The target is a bacterial polymerase nucleotidyl transferase domain-containing protein.

Target sequence: MSPTPQLPVSTKGDLVALLSVNEPSLRGLGVQRLGLFGSFRRDQPTSESDVDLYVEFAPGQATFDHFMDLSFFCEALFGRRVEIVTPNSLSPHLGPHILRDLEYVLG

Starting minibinder: MSERRRRYIKWFLKRLARRLSRLGLSDDEVEELIEIMEEFAYELSDGELTLEEAEEILEEILSTEFGFPDDVRDVIIQRFLNFGDLLQ

A model of the two together, with the target as the first chain:
Amino acid sequence: MSPTPQLPVSTKGDLVALLSVNEPSLRGLGVQRLGLFGSFRRDQPTSESDVDLYVEFAPGQATFDHFMDLSFFCEALFGRRVEIVTPNSLSPHLGPHILRDLEYVLG
Amino acid sequence: MSERRRRYIKWFLKRLARRLSRLGLSDDEVEELIEIMEEFAYELSDGELTLEEAEEILEEILSTEFGFPDDVRDVIIQRFLNFGDLLQ
Repeated sequence: MSPTPQLPVSTKGDLVALLSVNEPSLRGLGVQRLGLFGSFRRDQPTSESDVDLYVEFAPGQATFDHFMDLSFFCEALFGRRVEIVTPNSLSPHLGPHILRDLEYVLG
Repeated sequence: MSERRRRYIKWFLKRLARRLSRLGLSDDEVEELIEIMEEFAYELSDGELTLEEAEEILEEILSTEFGFPDDVRDVIIQRFLNFGDLLQ
């Protein structure tokens, strides 16, 4: 869990590139598929934008430790706050909007 | 509950507190919500509460005691669910 220090990521393209380069580490943390939503998905982030990730863990890998370790890893990697949502954590209120906005970028 | 899990819960809640402040909640509102969510997190982790029960109680508290606009309440609930599901 030692990602290369980065300046805060500022575009969707740079975000996707960082994910691609770090795919083995993400897989080691249990990630099966990963999607973007929110401002980075729309390629309209500001300096204050969080990175919004939708994460599907591989079978048996959806653990609290993996969720937290993934959060730490991604925050260090992107230099930004990260919000991680999983399929089972989607709320009735925001879940449909998240799924409508979602773009898979890994897996 | 392990000390590692307790540290992760506290780290997540500290981060959540800062995000709640950015939503416009007062310091007193943030402190109160974080205390409630911390208790829920421990009970979820120990199996004393289900996520469905925690969500229902949180939704009731948010609608009756806090007076937040619907969009703020929805974000608060989603952020709690983001980590609460895996604590069970």

Every structure and binding effect described here was computed, and none was measured.

Round 1 applied I9M/R15V/R19E to the binder's first helix. Ile9 had rested against target Phe64, Arg15 had formed salt bridges with target Glu75 and Glu83, and Arg19 with target Asp50 and Glu83. The swaps were predicted to be strongly deleterious. No reliable complex emerged, plausibly because an acidic patch lost two positive partners and faced a new negative charge.

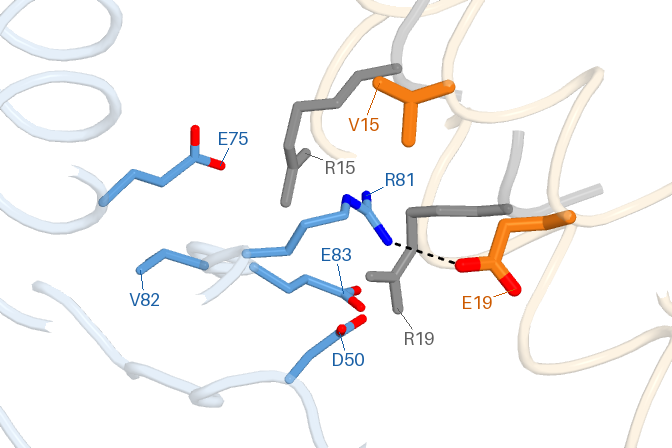
R19E and R15V near target Asp50, Glu75 and Glu83, with old side chains gray, new ones orange and target residues blue. In every panel, a dashed line is a polar contact in that particular model; some don't hold up in repeat predictions, and the text doesn't count them.

Round 2 tried W11R/R19Q on the starting design, where Trp11 lay against target Met68, Phe72 and Glu75, and Arg19 paired with the target's acids. This variant was far inferior by the score. Its placement was uncertain, and either the lost ring or the lost salt bridges could have been responsible.

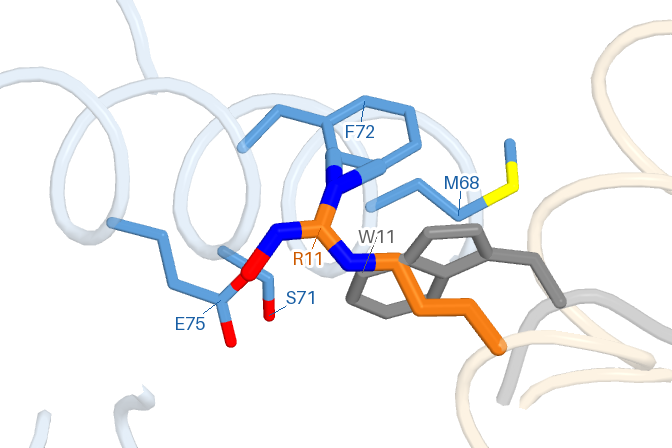
W11R beside target Met68, Phe72 and Glu75.

Round 3 combined R5Q/Y8K/W11R. Besides Trp11, it replaced Arg5, which touched target Phe64, and Tyr8, which covered target Phe64, Asp65, Met68 and Phe72 and hydrogen-bonded to Asp69. The design was predicted to bind more tightly and became the running best. Gln5 still met Phe64, Arg11 kept Phe72, and Lys8 formed salt bridges with Asp65 and Asp69, a charge match that may explain the gain. Since W11R was tolerated here, R19Q became the likelier culprit in round 2.

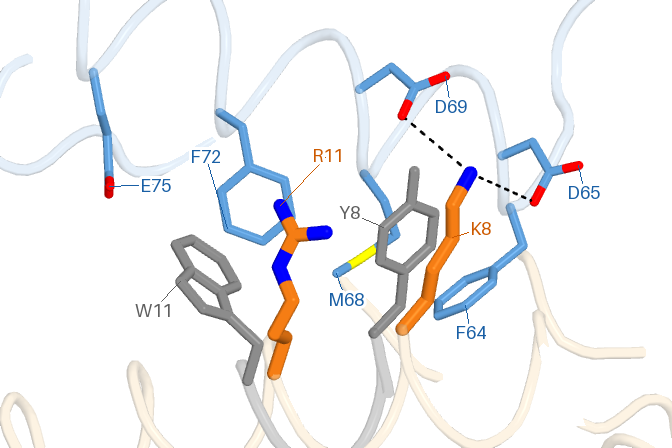
Y8K and W11R with target Asp65, Met68, Asp69 and Phe72.

In round 4, K8A/F12Q/Q78A replaced that bridging lysine, the Phe12 ring against target Phe67 and Met68, and Gln78 on the fourth helix, which hydrogen-bonded to the target's Ser89 and Ser91 backbone and the Ser91 side chain. Predicted binding was much weaker. The binder found no dependable position, perhaps because ionic, nonpolar and hydrogen-bonding contacts were stripped together.

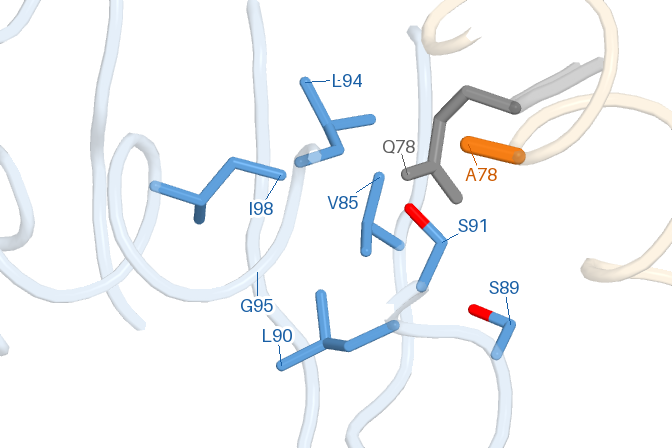
Q78A beside target Ser89, Ser91 and Leu94.

Round 5 made the swaps R19E/F83L. In the running best, Arg19 bridged target Glu75 and Glu83, while the binder's Phe83 touched target Phe64. The pair was predicted to be highly deleterious and gave no trustworthy pose. Repulsion between Glu19 and the target's glutamates was a likely cause, though the smaller Leu83 may have contributed.

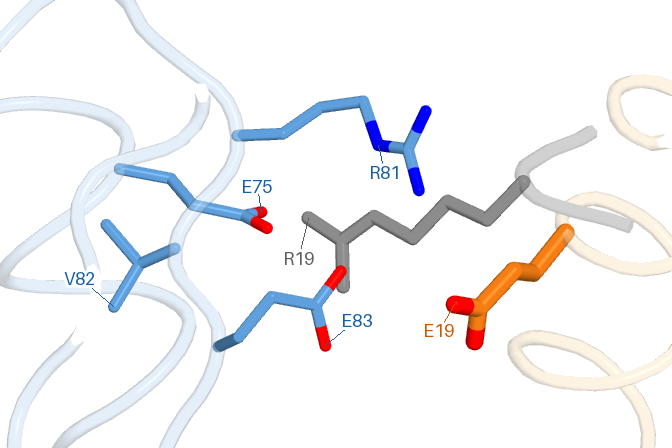
R19E facing target Glu75, Arg81 and Glu83.

Round 6 introduced L81Y/F83Y/L86A. Leu81 had lain along target Ser89 and Ser91, Phe83 against target Phe64, and Leu86 among target Ala62, Thr63, Phe64 and Phe67. By the score, the result was far inferior. Docking was unresolved; alanine probably left the nonpolar site underfilled, and the tyrosines may have fitted poorly.

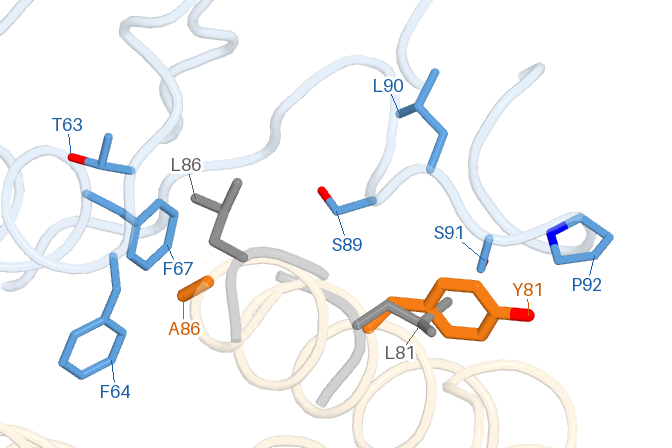
L86A and L81Y with target Phe64, Phe67, Ser89 and Ser91.

Round 7 tested R4K/D74N/R79E. Arg4 had paired with target Asp65, Asp74 had touched target His93 and Leu94, and Arg79 had bridged target Asp50 and Glu83. The variant was predicted to bind far more weakly, with no credible arrangement on the target. The first two swaps were chemically mild, so suspicion fell on reversing the charge at 79.

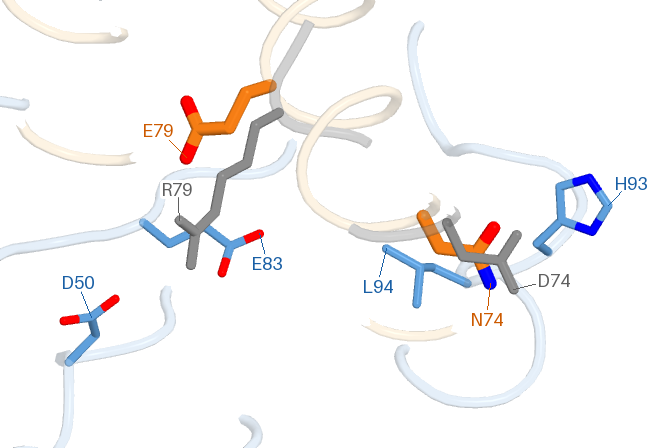
R79E and D74N near target Asp50, Glu83, His93 and Leu94.

Round 8, D74E/Q78D, altered Asp74 beside target His93 and Leu94, and Gln78 with its hydrogen bonds to target Ser89 and Ser91. The predicted effect was severely deleterious. The complex could not be modelled with confidence. Aspartate is shorter than glutamine and lacks its side-chain hydrogen-bond donor, so it probably could not sustain those bonds.

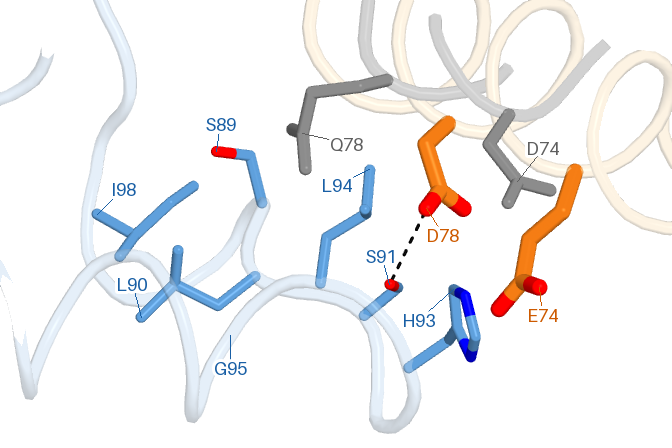
Q78D and D74E with target Ser89, Ser91, His93 and Leu94.

Round 9 brought in D74L/N82D. Asp74 still sat by target His93 and Leu94, while Asn82 touched target Ile84 and Val85 and hydrogen-bonded to the Ile84 backbone and Ser89. This design was far superior by the score and took over as the running best. Leu74 leaned on His93, and Asp82 gave up the asparagine's contacts to sit near the like-charged Glu83. Elsewhere, binder Lys8 and Phe12 reached target Phe72 and Gln5 bonded to target Asp65, although three salt bridges disappeared. A nonpolar residue may have suited position 74, but the contacts did not readily explain so large a gain.

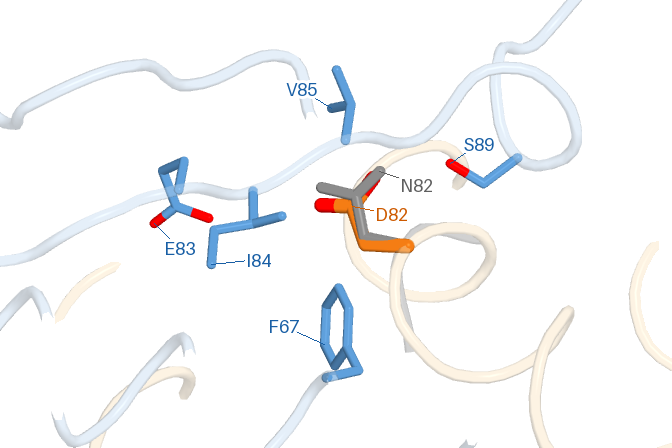
N82D among target Glu83, Ile84, Val85 and Ser89.

Round 10 examined Q5H/F83I. Gln5 had contacted target Phe64 and Asp65, and the binder's Phe83 now rested on target Phe67 and Met68. Binding was predicted to be much weaker. His5 preserved the glutamine's contacts, but Ile83 traded Met68 for Phe64, and binder Phe12 lost both Phe67 and Phe72. The smaller, branched isoleucine may have unsettled the shared aromatic packing.

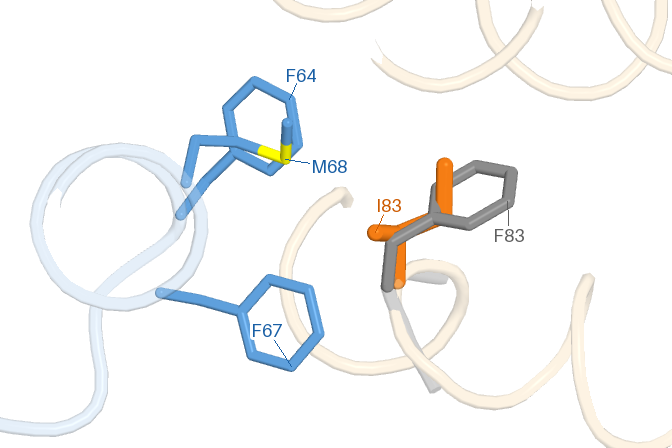
F83I against target Phe64, Phe67 and Met68.

Round 11 made R15G/R19Q/D85V, replacing the arginines paired with target Glu75 and Glu83, and an aspartate against target Asn88 and Ser89. The set was predicted to be strongly deleterious. Val85 retained both neighbors, whereas Gln19 lay against target Arg81 and Gly15 only grazed it. Losing both salt bridges was the probable cause, and glycine may also have loosened the helix.

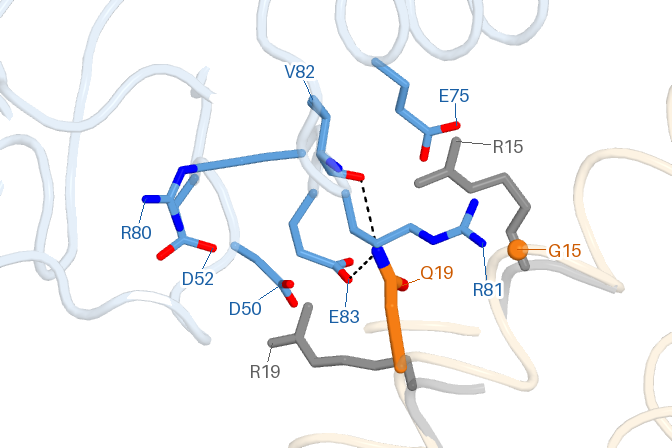
R19Q and R15G near target Glu75, Arg81 and Glu83.

In round 12, R15G/R18E/L86H changed Arg15, the partner of target Glu75; Arg18, which had no lasting target contact; and Leu86, nestled by target Phe64 and Phe67. The variant proved far inferior by the score and had no well-defined binding mode. A polar histidine probably suited the leucine's site poorly, compounding the missing salt bridge.

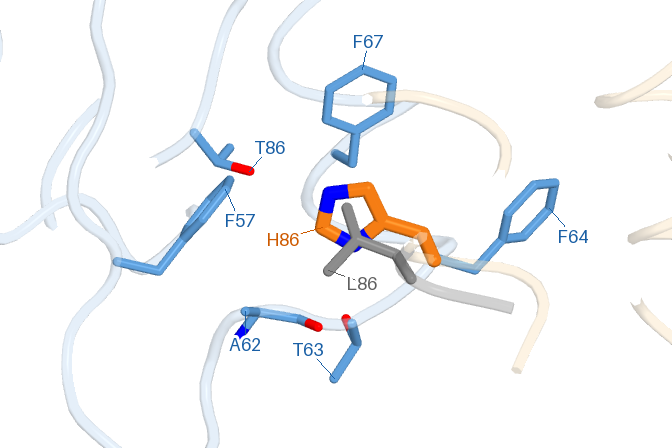
L86H among target Ala62, Thr63, Phe64 and Phe67.

Round 13 tried R4E/Q5S/D85E. Arg4 and Gln5 had both engaged target Asp65, and Asp85 had touched target Asn88 and Ser89. The design was predicted to bind much more weakly. Its orientation remained in doubt, possibly because Glu4 repelled Asp65 while serine was too short to stand in for glutamine.

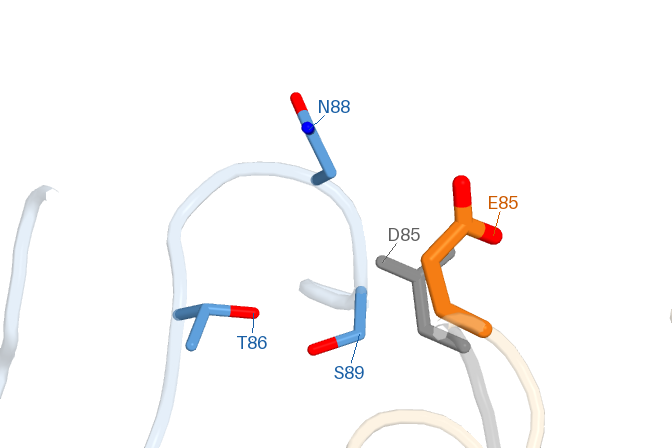
D85E beside target Thr86, Asn88 and Ser89.

Round 14 joined Q78V/L86A, at the glutamine bonded to target Ser89 and Ser91 and the leucine against target Phe64 and Phe67. These swaps were predicted to be very deleterious, and no convincing complex formed. Valine's side chain cannot hydrogen-bond and alanine covers little surface, so either loss might have sufficed.

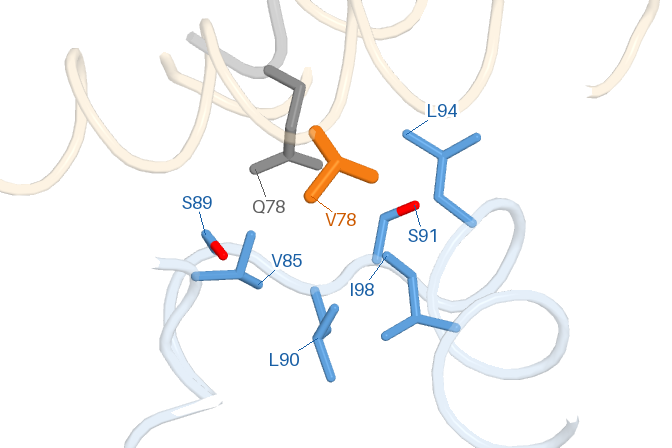
Q78V near target Ser89, Ser91 and Leu94.

Round 15 applied L74Q/D85K, where Leu74 had met target His93 and Asp85 had met target Asn88 and Ser89. The outcome was greatly inferior by the score, with no secure pose. That fitted a preference for a nonpolar residue at 74, although reversing the charge at 85 could equally have been responsible.

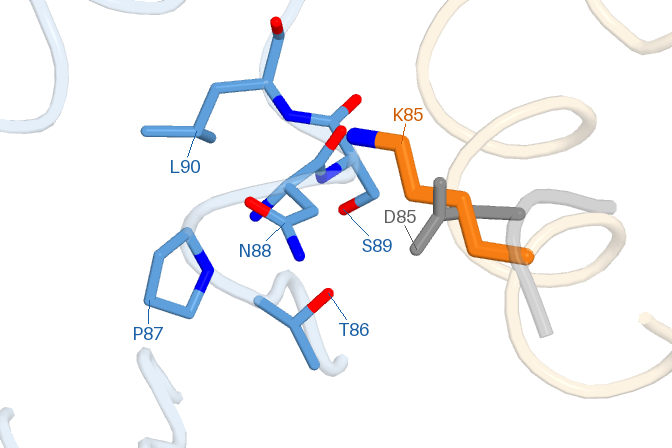
D85K near target Asn88 and Ser89, with the variant laid onto the earlier design's pose.

Round 16 tested F12Y/L62A. Phe12 had lain against target Phe67, Met68 and Phe72, while Leu62, on the third helix, made no steady target contact. The pair was predicted to be beneficial and became the running best. Tyr12 kept all three neighbors and added target Ser71, and Ala62 stayed out of contact. The hydroxyl probably extended the ring's reach, though an indirect effect of Ala62 could not be excluded.

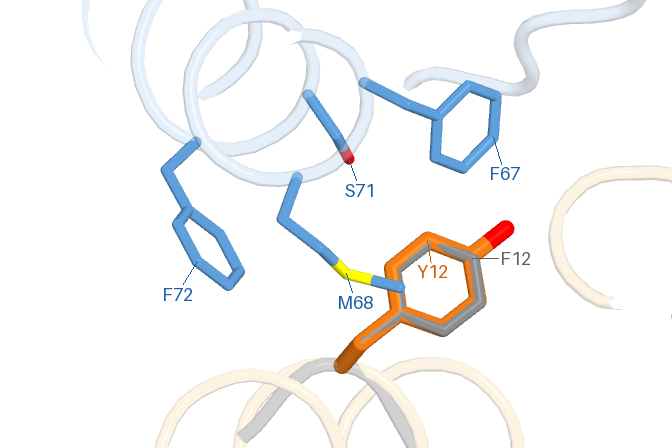
F12Y with target Phe67, Met68, Ser71 and Phe72.

The best design overall carried R5Q/Y8K/W11R, D74L/N82D and F12Y/L62A, and was far superior to the start by the score, with a confidently modelled interface.

Final minibinder: MSERQRRKIKRYLKRLARRLSRLGLSDDEVEELIEIMEEFAYELSDGELTLEEAEEILEEIASTEFGFPDDVRLVIIQRFLDFGDLLQ

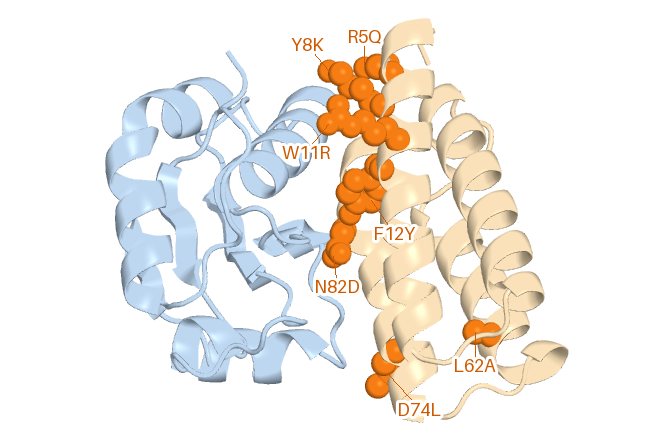
The whole final complex, with the target pale blue, the binder pale orange and side chains that differ from the start as orange spheres.

Because swaps always came in groups, each position's role remained an inference. The predictions favored covering the target's nonpolar Phe64, Phe67, Met68 and Phe72 with aromatic rings at binder positions 12 and 83 and leucine at 86. Around that core they favored positive side chains: Lys8 for target Asp65 and Asp69, Arg15 for target Glu75, and Arg19 and Arg79 for target Glu83. Along the target's stretch from Asn88 to Leu94, they favored the binder's hydrogen-bonding Gln78, nonpolar Leu74 and original Asp85.

The predictions argued against neutralizing or reversing those arginines, shrinking the core residues, placing a polar group at 86, or replacing Gln78 with a shorter side chain. Acids facing the target's acidic patches generally accompanied weaker predicted binding, with Asp82 the unexplained exception.